Tuning a nanobody against the toxin RelE

The starting design is a 124-residue nanobody modelled against the bacterial addiction module toxin RelE. It sits with CDR2 against the target's helices and CDR3 running along a strand.

Target sequence: MLKSLKWLGRSREIVQGFVKKVRAEIGYQLYRVQQGLIPTDYKPMASVGKGVLEIRLHRPGEHRVIYVAKLKDRVYILHAFEKKTQKTSQRDIEIAKKNYQELIRRIGNLKIKE

Starting nanobody: DVQLVESGGGLVQPGGSLRLSCAASGFTISNSMIGWFRQAPGKEREFIGAIDGLFDITYYAVSEKGRFTISRDNSKNTLYLQMNSLRPEDTAVYYCAAIDKDTTSPRPEDYDYWGQGTLVTVSS

Predicted complex (target, then binder):
Amino acid sequence: MLKSLKWLGRSREIVQGFVKKVRAEIGYQLYRVQQGLIPTDYKPMASVGKGVLEIRLHRPGEHRVIYVAKLKDRVYILHAFEKKTQKTSQRDIEIAKKNYQELIRRIGNLKIKE
Amino acid sequence: DVQLVESGGGLVQPGGSLRLSCAASGFTISNSMIGWFRQAPGKEREFIGAIDGLFDITYYAVSEKGRFTISRDNSKNTLYLQMNSLRPEDTAVYYCAAIDKDTTSPRPEDYDYWGQGTLVTVSS
């Protein structure tokens, strides 16, 4: 069964601003994740949250998509960005953390009502 | 303000083909998740497939098995469903549906906007 994607924060708007070739590759990698597969190039992002991974894309430019998929039947997109230096900026990590924490808060409220 | 209007339904013989259209107004389909569902009498709405405009990727339900093709014309803000090799079990009301933003999903409960449907009857 294909998992849903849920876009948090400005993550969808940010991806919309990437060039078409990058958007298509992101879509392909996310489609793999929706099927329960792992991206072809990824990095764990434990500093953002439990189960959080980063999809790594290399042409054109360097782009990253931070997501979590261990939550029920959805894939949550926490952040996306173009990497301009060898190090991921602390701002991008902070954005992903905020969106993760907001996600956990929302899920906690839903569990209480269920 | 948002409307989805399906057209192109009708009576067709088994093995025939039919093309459905969905004209959208009040939002732009080029960046949206928009797709097709169907509902046969006494059954739940069933996902057929959708285009996520962000990626320009078309998702199909496994059950359609290559007989259906989804396409769109962004300049006309219109989605299409080409149905080939039609069978009596394809008889259903066919719905166009869209998600405004924030979700890419095959699940009917995630869709914000729905058309009123167009009936397709496959009978000899």
């Amino acid at each position: 069964m294909l998992k849903s994607l849920k876009w948090l924060g400005r993550s969808r708007e940010i991806v919309q601003g990437f060039v078409k070739k990058v958007r298509a590759e992101i879509g392909y990698q996310l489609y793999r994740v929706q099927q329960g597969l792992i991206p072809t190039d990824y990095k764990p992002m434990a500093s953002v949250g439990k189960g959080v991974l980063e999809i790594r894309l290399h042409r054109p430019g360097e782009h990253r998509v931070i997501y979590v998929a261990k939550l029920k039947d959805r894939v949550y997109i926490l952040h996306a960005f173009e990497k301009k230096t060898q190090k991921t900026s602390q701002r991008d990590i902070e954005i992903a953390k905020k969106n993760y924490q907001e996600l956990i808060r929302r899920i906690g409220n839903l569990k209480i009502k269920e | 303000d948002v409307q989805l209007v399906e057209s192109g339904g009708g009576l067709v013989q088994p093995g025939g083909s039919l093309r459905l259209s969905c004209a959208a107004s009040g939002f732009t389909i080029s960046n949206s998740m928009i797709g097709w569902f169907r509902q046969a009498p006494g059954k739940e709405r069933e996902f057929i497939g959708a285009i996520d405009g962000l990626f320009d990727i078309t998702y199909y339900a496994v059950s359609e098995k290559g007989r259906f093709t989804i396409s769109r014309d962004n300049s006309k803000n219109t989605l299409y469903l080409q149905m080939n090799s039609l069978r009596p079990e394809d008889t259903a009301v066919y719905y166009c549906a869209a998600i405004d933003k924030d979700t890419t999903s095959p699940r009917p409960e995630d869709y914000d906007y729905w058309g009123q449907g167009t009936l397709v009857t496959v009978s000899s």

Numbering is sequential along each chain, not an antibody scheme. The binder's Leu54 and Phe55 pack around target Trp7, while its Asp102 and Thr104 pair backbone to backbone with the target strand. Its Asp52, Arg107 and Asp110 form salt bridges with target Arg12, Asp73 and Arg74, respectively. All structures and outcomes here are computed predictions, not laboratory measurements.

The first variant combines F55N, Y59S and R107Y. On the target, the original phenylalanine contacts Trp7, Ile26, Gly27 and Leu30, the tyrosine Leu2 and Tyr31, and the arginine Asp73. Per the model, the combination probably impairs recognition severely. No reliable pose emerges, and the blame cannot be divided among the three mutations.

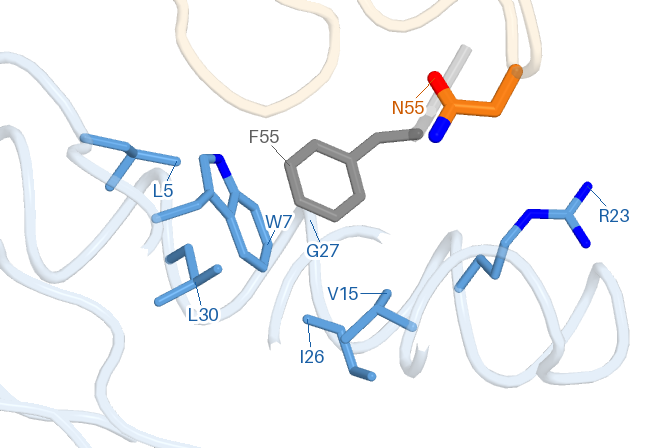
F55N overlaid on the earlier pose, with the old side chain gray, the new one orange, and target residues including Trp7, Ile26 and Leu30 blue. Dashes in these pictures mark polar contacts in a single prediction; the text counts only contacts that most of the models share.

Y59T alone replaces the ring lying against target Leu2 and Tyr31. With this mutation, predicted binding weakens. The nanobody's placement becomes uncertain, but threonine is plausibly too short to reach those residues.

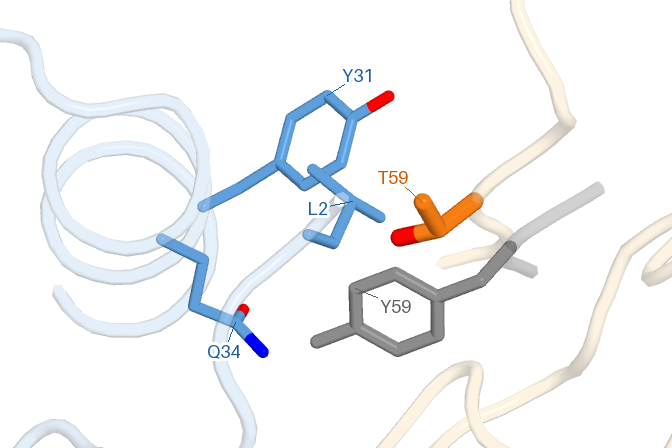
Y59T beside target Leu2, Tyr31 and Gln34.

Next come S32D, F55W and D102L. Binder Ser32 grazes target Arg12, while Phe55 and Asp102 meet target Trp7 through side chain and backbone, respectively. After these mutations, the binder is expected to hold on far more loosely than the running best. There is no trustworthy pose to inspect. Tryptophan may crowd the site, though either other mutation could be responsible.

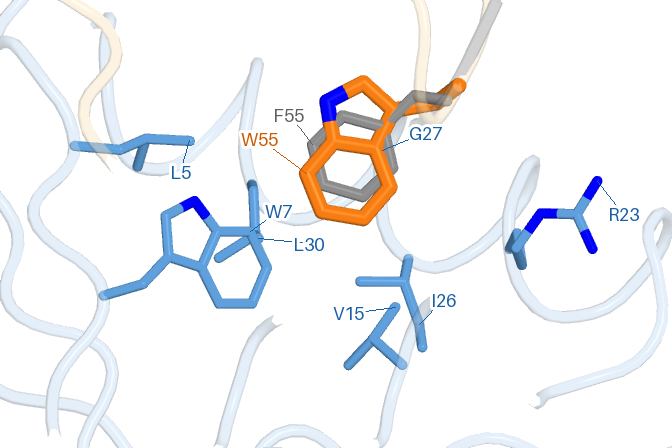
F55W among target Trp7, Ile26, Gly27 and Leu30.

F55E puts a carboxylate where the ring meets target Trp7, Ile26, Gly27 and Leu30. The model suggests that recognition suffers badly. It settles on no clear pose, and the likely cost is burying a charge against a nonpolar patch.

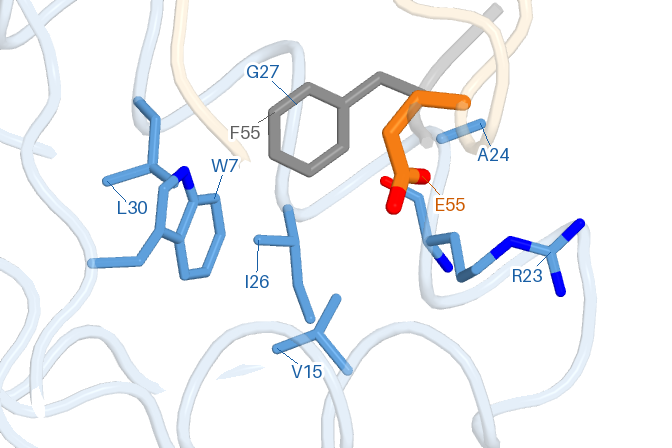
F55E overlaid on the earlier pose, near target Trp7, Arg23 and Ile26.

F55L offers that same patch a smaller aliphatic side chain. With it, predicted binding improves greatly, and this variant becomes the running best. Leucine keeps target Trp7, Ile26 and Gly27 but leaves Leu30. Binder Leu54 trades target Trp7 for packing against Arg23, binder Ile57 reaches target Tyr31, and binder Tyr59 hydrogen bonds to target Gln34, although the salt bridge to target Arg74 goes. Leucine may let CDR2 settle more snugly while keeping the patch covered.

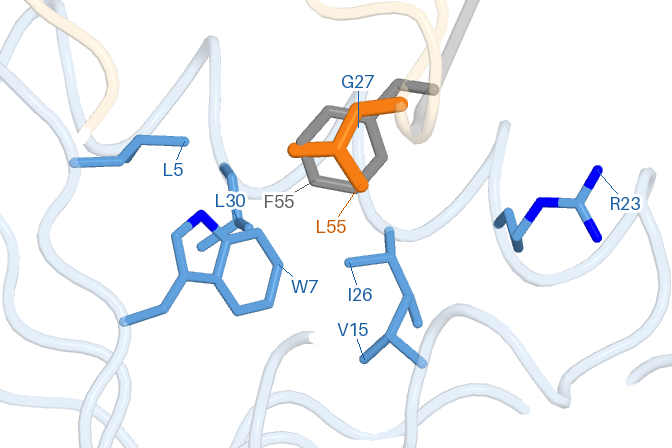
F55L among target Trp7, Ile26, Gly27 and Leu30.

On that background come I57V, D102Y and P106V. Binder Ile57 rests on target Gly27 and Tyr31, Asp102 lies against target Trp7, and Pro106 brushes target Ser4. Afterward, the modelled binder holds on more tightly than the running best, so all three are carried forward. Binder Tyr102 keeps the backbone bond, adds packing against target Arg12 and Glu13, and hydrogen bonds to that glutamate. Binder Thr104 also gains a hydrogen bond to target Trp7. The valines add little contact, which points toward the tyrosine, but this variant does not isolate it.

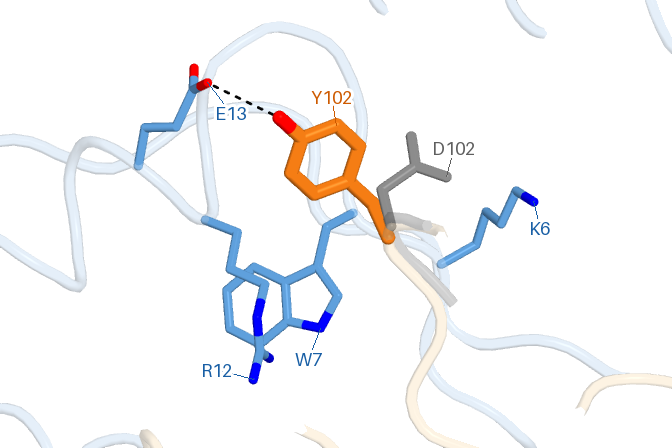
D102Y beside target Trp7, Arg12 and Glu13.

S32N, K101P and D110E alter three binder residues with little or no steady target contact. Per the model, they probably impair recognition sharply. The proline engages target Arg12 and the glutamate bonds to target Ser4 and Arg74. However, binder Asp52 loses its salt bridge to target Arg12, and some packing against target Val15 and Gln16 disappears. The new contacts may come at the expense of more useful ones.

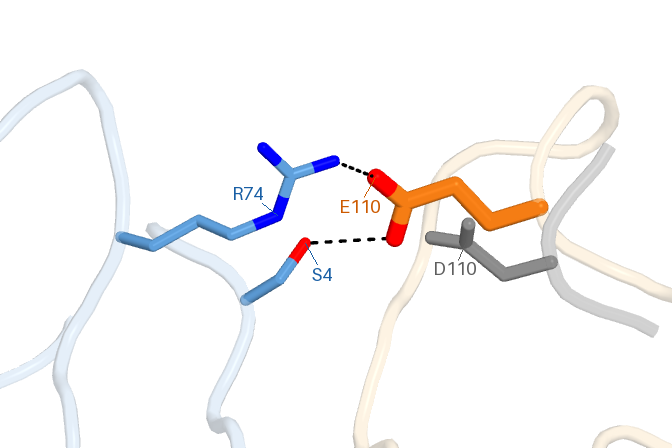
D110E with target Ser4 and Arg74.

Another variant carries N31T, T104V and R107L. Binder Asn31 leans on target Gln16, Thr104 hydrogen bonds to target Trp7, and Arg107 pairs with target Asp73. With these mutations, computed binding weakens greatly. All three interactions vanish while the backbone bonds at binder positions 31 and 104 survive, suggesting that the side chains matter too. Valine has threonine's shape but lacks its hydroxyl.

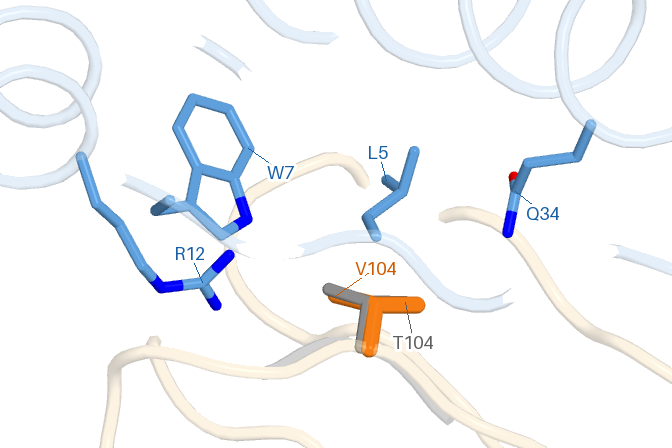
T104V near target Leu5 and Trp7.

N31D, S32Y and L55V change two binder residues beside target Arg12 and the leucine covering target Trp7, Ile26 and Gly27. The resulting binder is predicted to grip far more loosely than the running best. Neither new CDR1 residue makes steady contact, valine falls short of target Ile26, and the salt bridge to target Arg12 breaks. A disturbed CDR1 or an underfilled patch could each contribute.

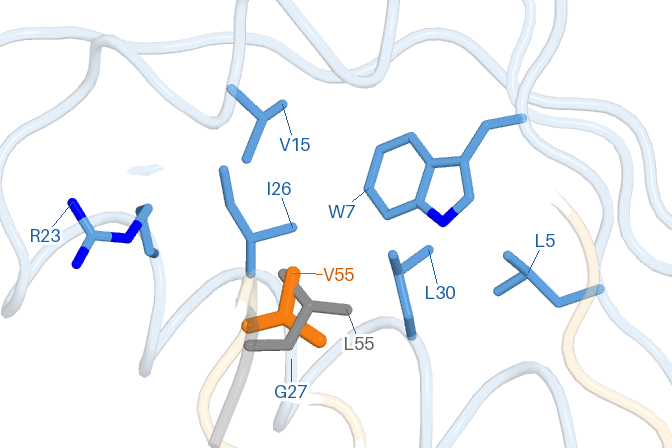
L55V among target Trp7, Ile26 and Gly27.

N31H, Y102F and T103N replace side chains touching target Gln16, Glu13 and Lys6, respectively. The model indicates that recognition probably declines. Histidine adds a hydrogen bond to target Gln16, but phenylalanine loses target Glu13 and asparagine loses the bond to target Lys6. Those losses seem to outweigh the gain.

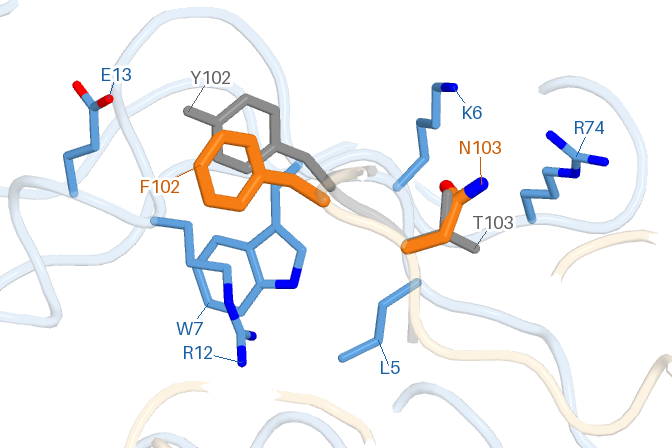
Y102F and T103N with target Lys6, Trp7, Arg12 and Glu13.

Y102D, T104V and R107L all fall in CDR3, where the existing side chains bond to target Glu13, Trp7 and Asp73. With this set, predicted binding drops steeply. Backbone pairing persists, but those three bonds go, as does binder Asp52's salt bridge. Strand pairing alone apparently cannot make up for them.

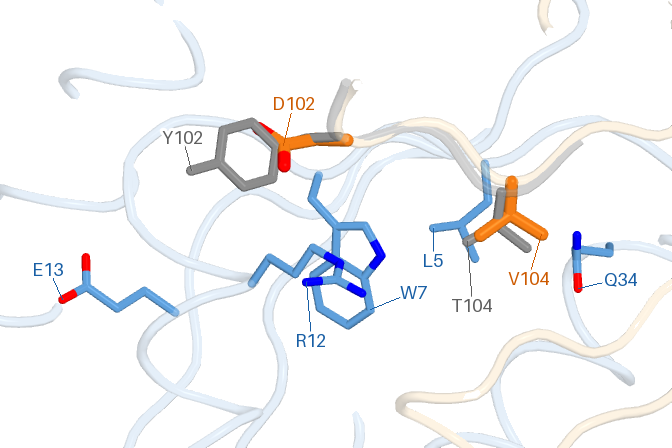
Y102D and T104V with target Leu5, Trp7, Arg12 and Glu13.

L54I moves the branch point of a side chain nestled among target Arg12, Val15, Gln16 and Arg23. After this mutation, the binder is expected to hold on about as tightly as the running best, which stays unchanged. Isoleucine loses packing against target Arg23 but keeps the backbone hydrogen bond to it and the other three contacts. Similar size and hydrophobicity probably suffice.

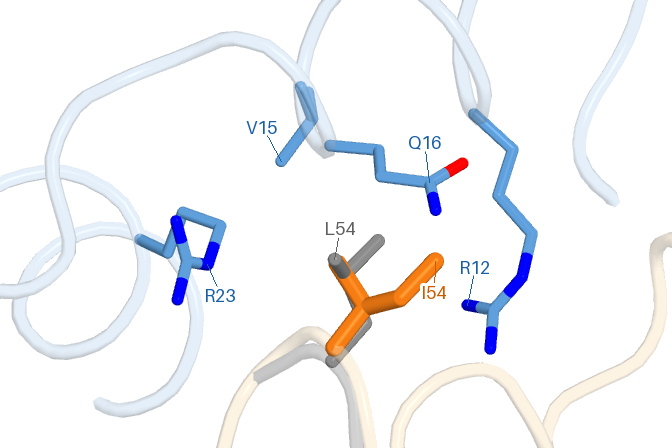
L54I among target Arg12, Val15, Gln16 and Arg23.

In the variant with T103S, V106P and D110E, the outgoing threonine hydrogen bonds to target Lys6, while the other two residues only skim the surface. Per the model, recognition is probably impaired. Glutamate makes a salt bridge with target Arg74, but serine loses the lysine bond. Threonine's methyl group may help aim its hydroxyl, though that mutation is not tested alone.

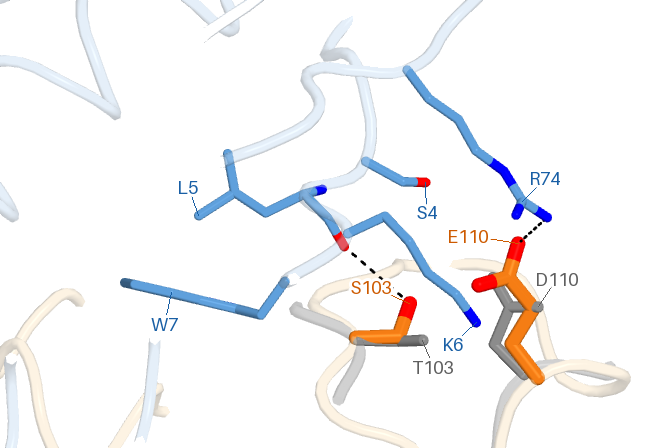
T103S and D110E near target Ser4, Lys6 and Arg74.

Y102W enlarges the ring that spans target Trp7, Arg12 and Glu13. With tryptophan, modelled binding weakens. It keeps the backbone bond and packing at target Trp7 but loses the other two partners. As a single mutation, this is good evidence that tyrosine's shape and hydroxyl suit the site better than extra aromatic bulk.

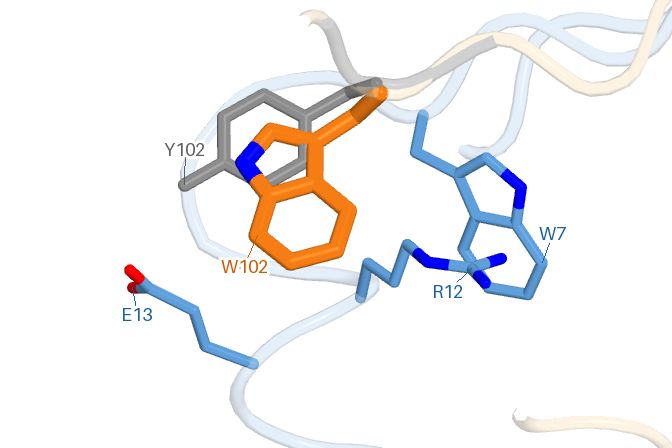
Y102W beside target Trp7, Arg12 and Glu13.

L54N, Y102N and S105D replace two side chains packed against target Arg12 and its neighbours, plus a serine just touching target Ser4. The predicted hold is then much looser than that of the running best. No dependable pose results, and losing two substantial packing groups is a plausible cause.

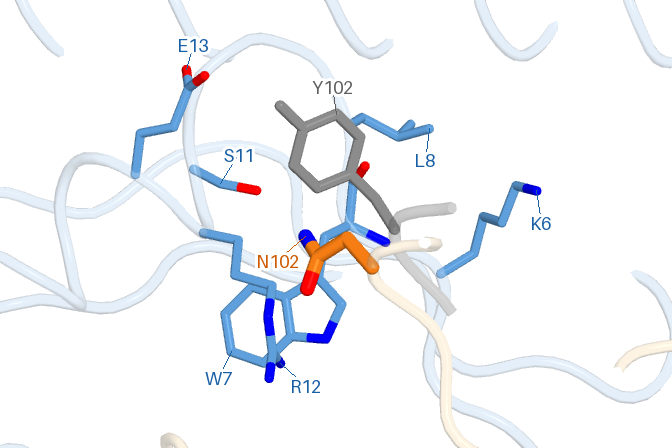
Y102N overlaid on the earlier pose, near target Trp7, Arg12 and Glu13.

Y102K, T104V and S105N change the residues bonded to target Glu13 and Trp7, along with the serine near target Ser4. The model points to heavily impaired recognition. Lysine finds the backbone of target Gly9 and asparagine rests against target Ser4. These apparently fail to replace the tyrosine's broader contacts and the threonine's hydrogen bond.

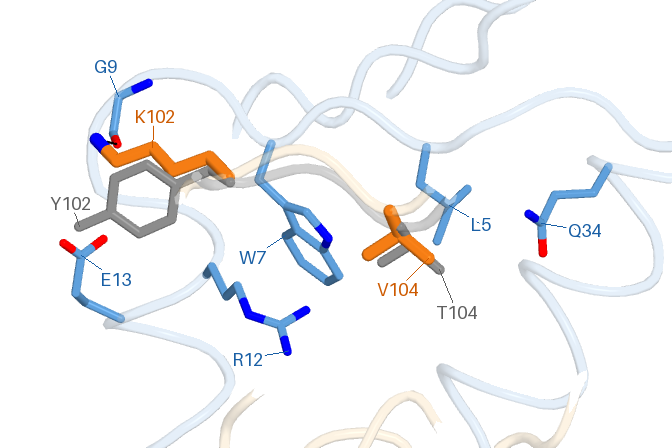
Y102K and T104V with target Leu5, Trp7, Gly9 and Glu13.

N31T, T104V and R107P revisit the side chains meeting target Gln16, Trp7 and Asp73. With them, computed binding weakens greatly. All three contacts disappear, though binder Leu55 picks up target Arg23. Leucine at binder position 107 fares similarly alongside the same two mutations, so proline's rigidity need not be the explanation.

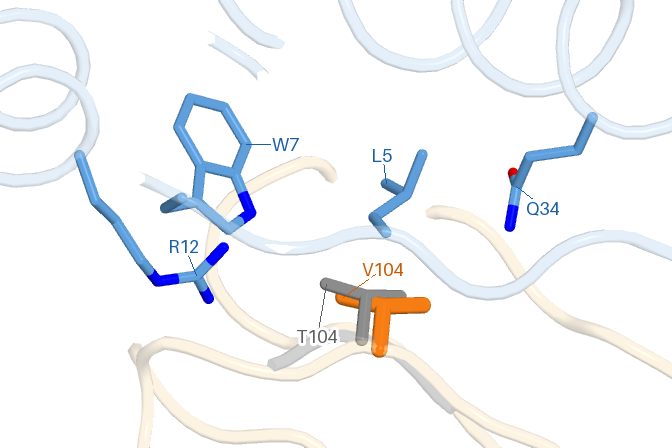
T104V with target Leu5, Trp7, Arg12 and Gln34.

L54N on its own puts an amide where leucine contacts target Arg12, Val15, Gln16 and Arg23. After this mutation, the binder is predicted to hold on far more loosely than the running best. Its position cannot be assigned with confidence. Since isoleucine is tolerated and asparagine is roughly similar in size, polarity is the likely problem.

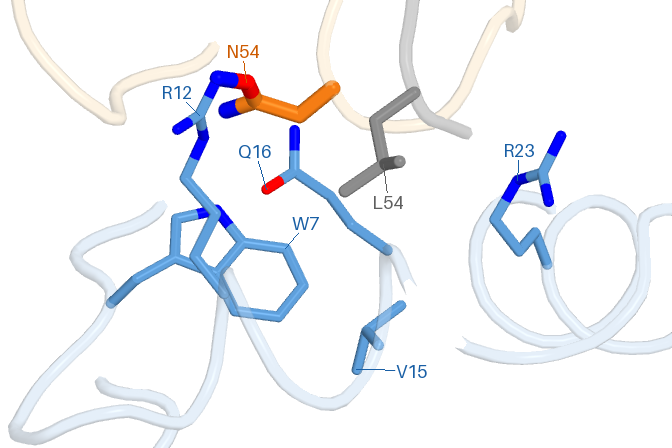
L54N among target Arg12, Val15, Gln16 and Arg23.

The best design overall carries F55L, I57V, D102Y and P106V. It has a confidently modelled interface and is predicted to bind far better than the start.

Final nanobody: DVQLVESGGGLVQPGGSLRLSCAASGFTISNSMIGWFRQAPGKEREFIGAIDGLLDVTYYAVSEKGRFTISRDNSKNTLYLQMNSLRPEDTAVYYCAAIDKYTTSVRPEDYDYWGQGTLVTVSS

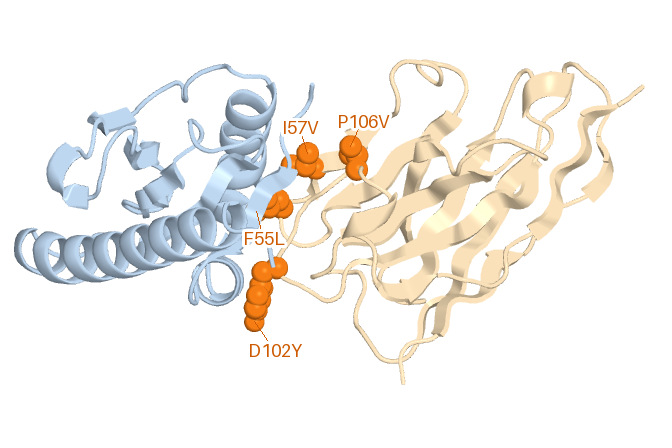
The final complex, with the target pale blue, the binder pale orange and the mutated side chains as orange spheres.

The predictions favor a binder with medium-sized aliphatic side chains against RelE's helices: leucine or isoleucine at position 54, and leucine at 55 over target Trp7, Ile26 and Gly27. They also favor two tyrosines, one at 59 reaching target Tyr31 and Gln34, and one at 102 spanning target Trp7, Arg12 and Glu13.

Around these, the predictions favor keeping CDR3's strand pairing and the binder's Asn31, Asp52, Thr103, Thr104 and Arg107, although that evidence comes from contacts and combined mutations. They argue against polar or charged residues at binder positions 54 and 55, a short side chain at 59, tryptophan at 102, and peripheral gains that sacrifice existing bonds to target Lys6, Trp7 or Arg12.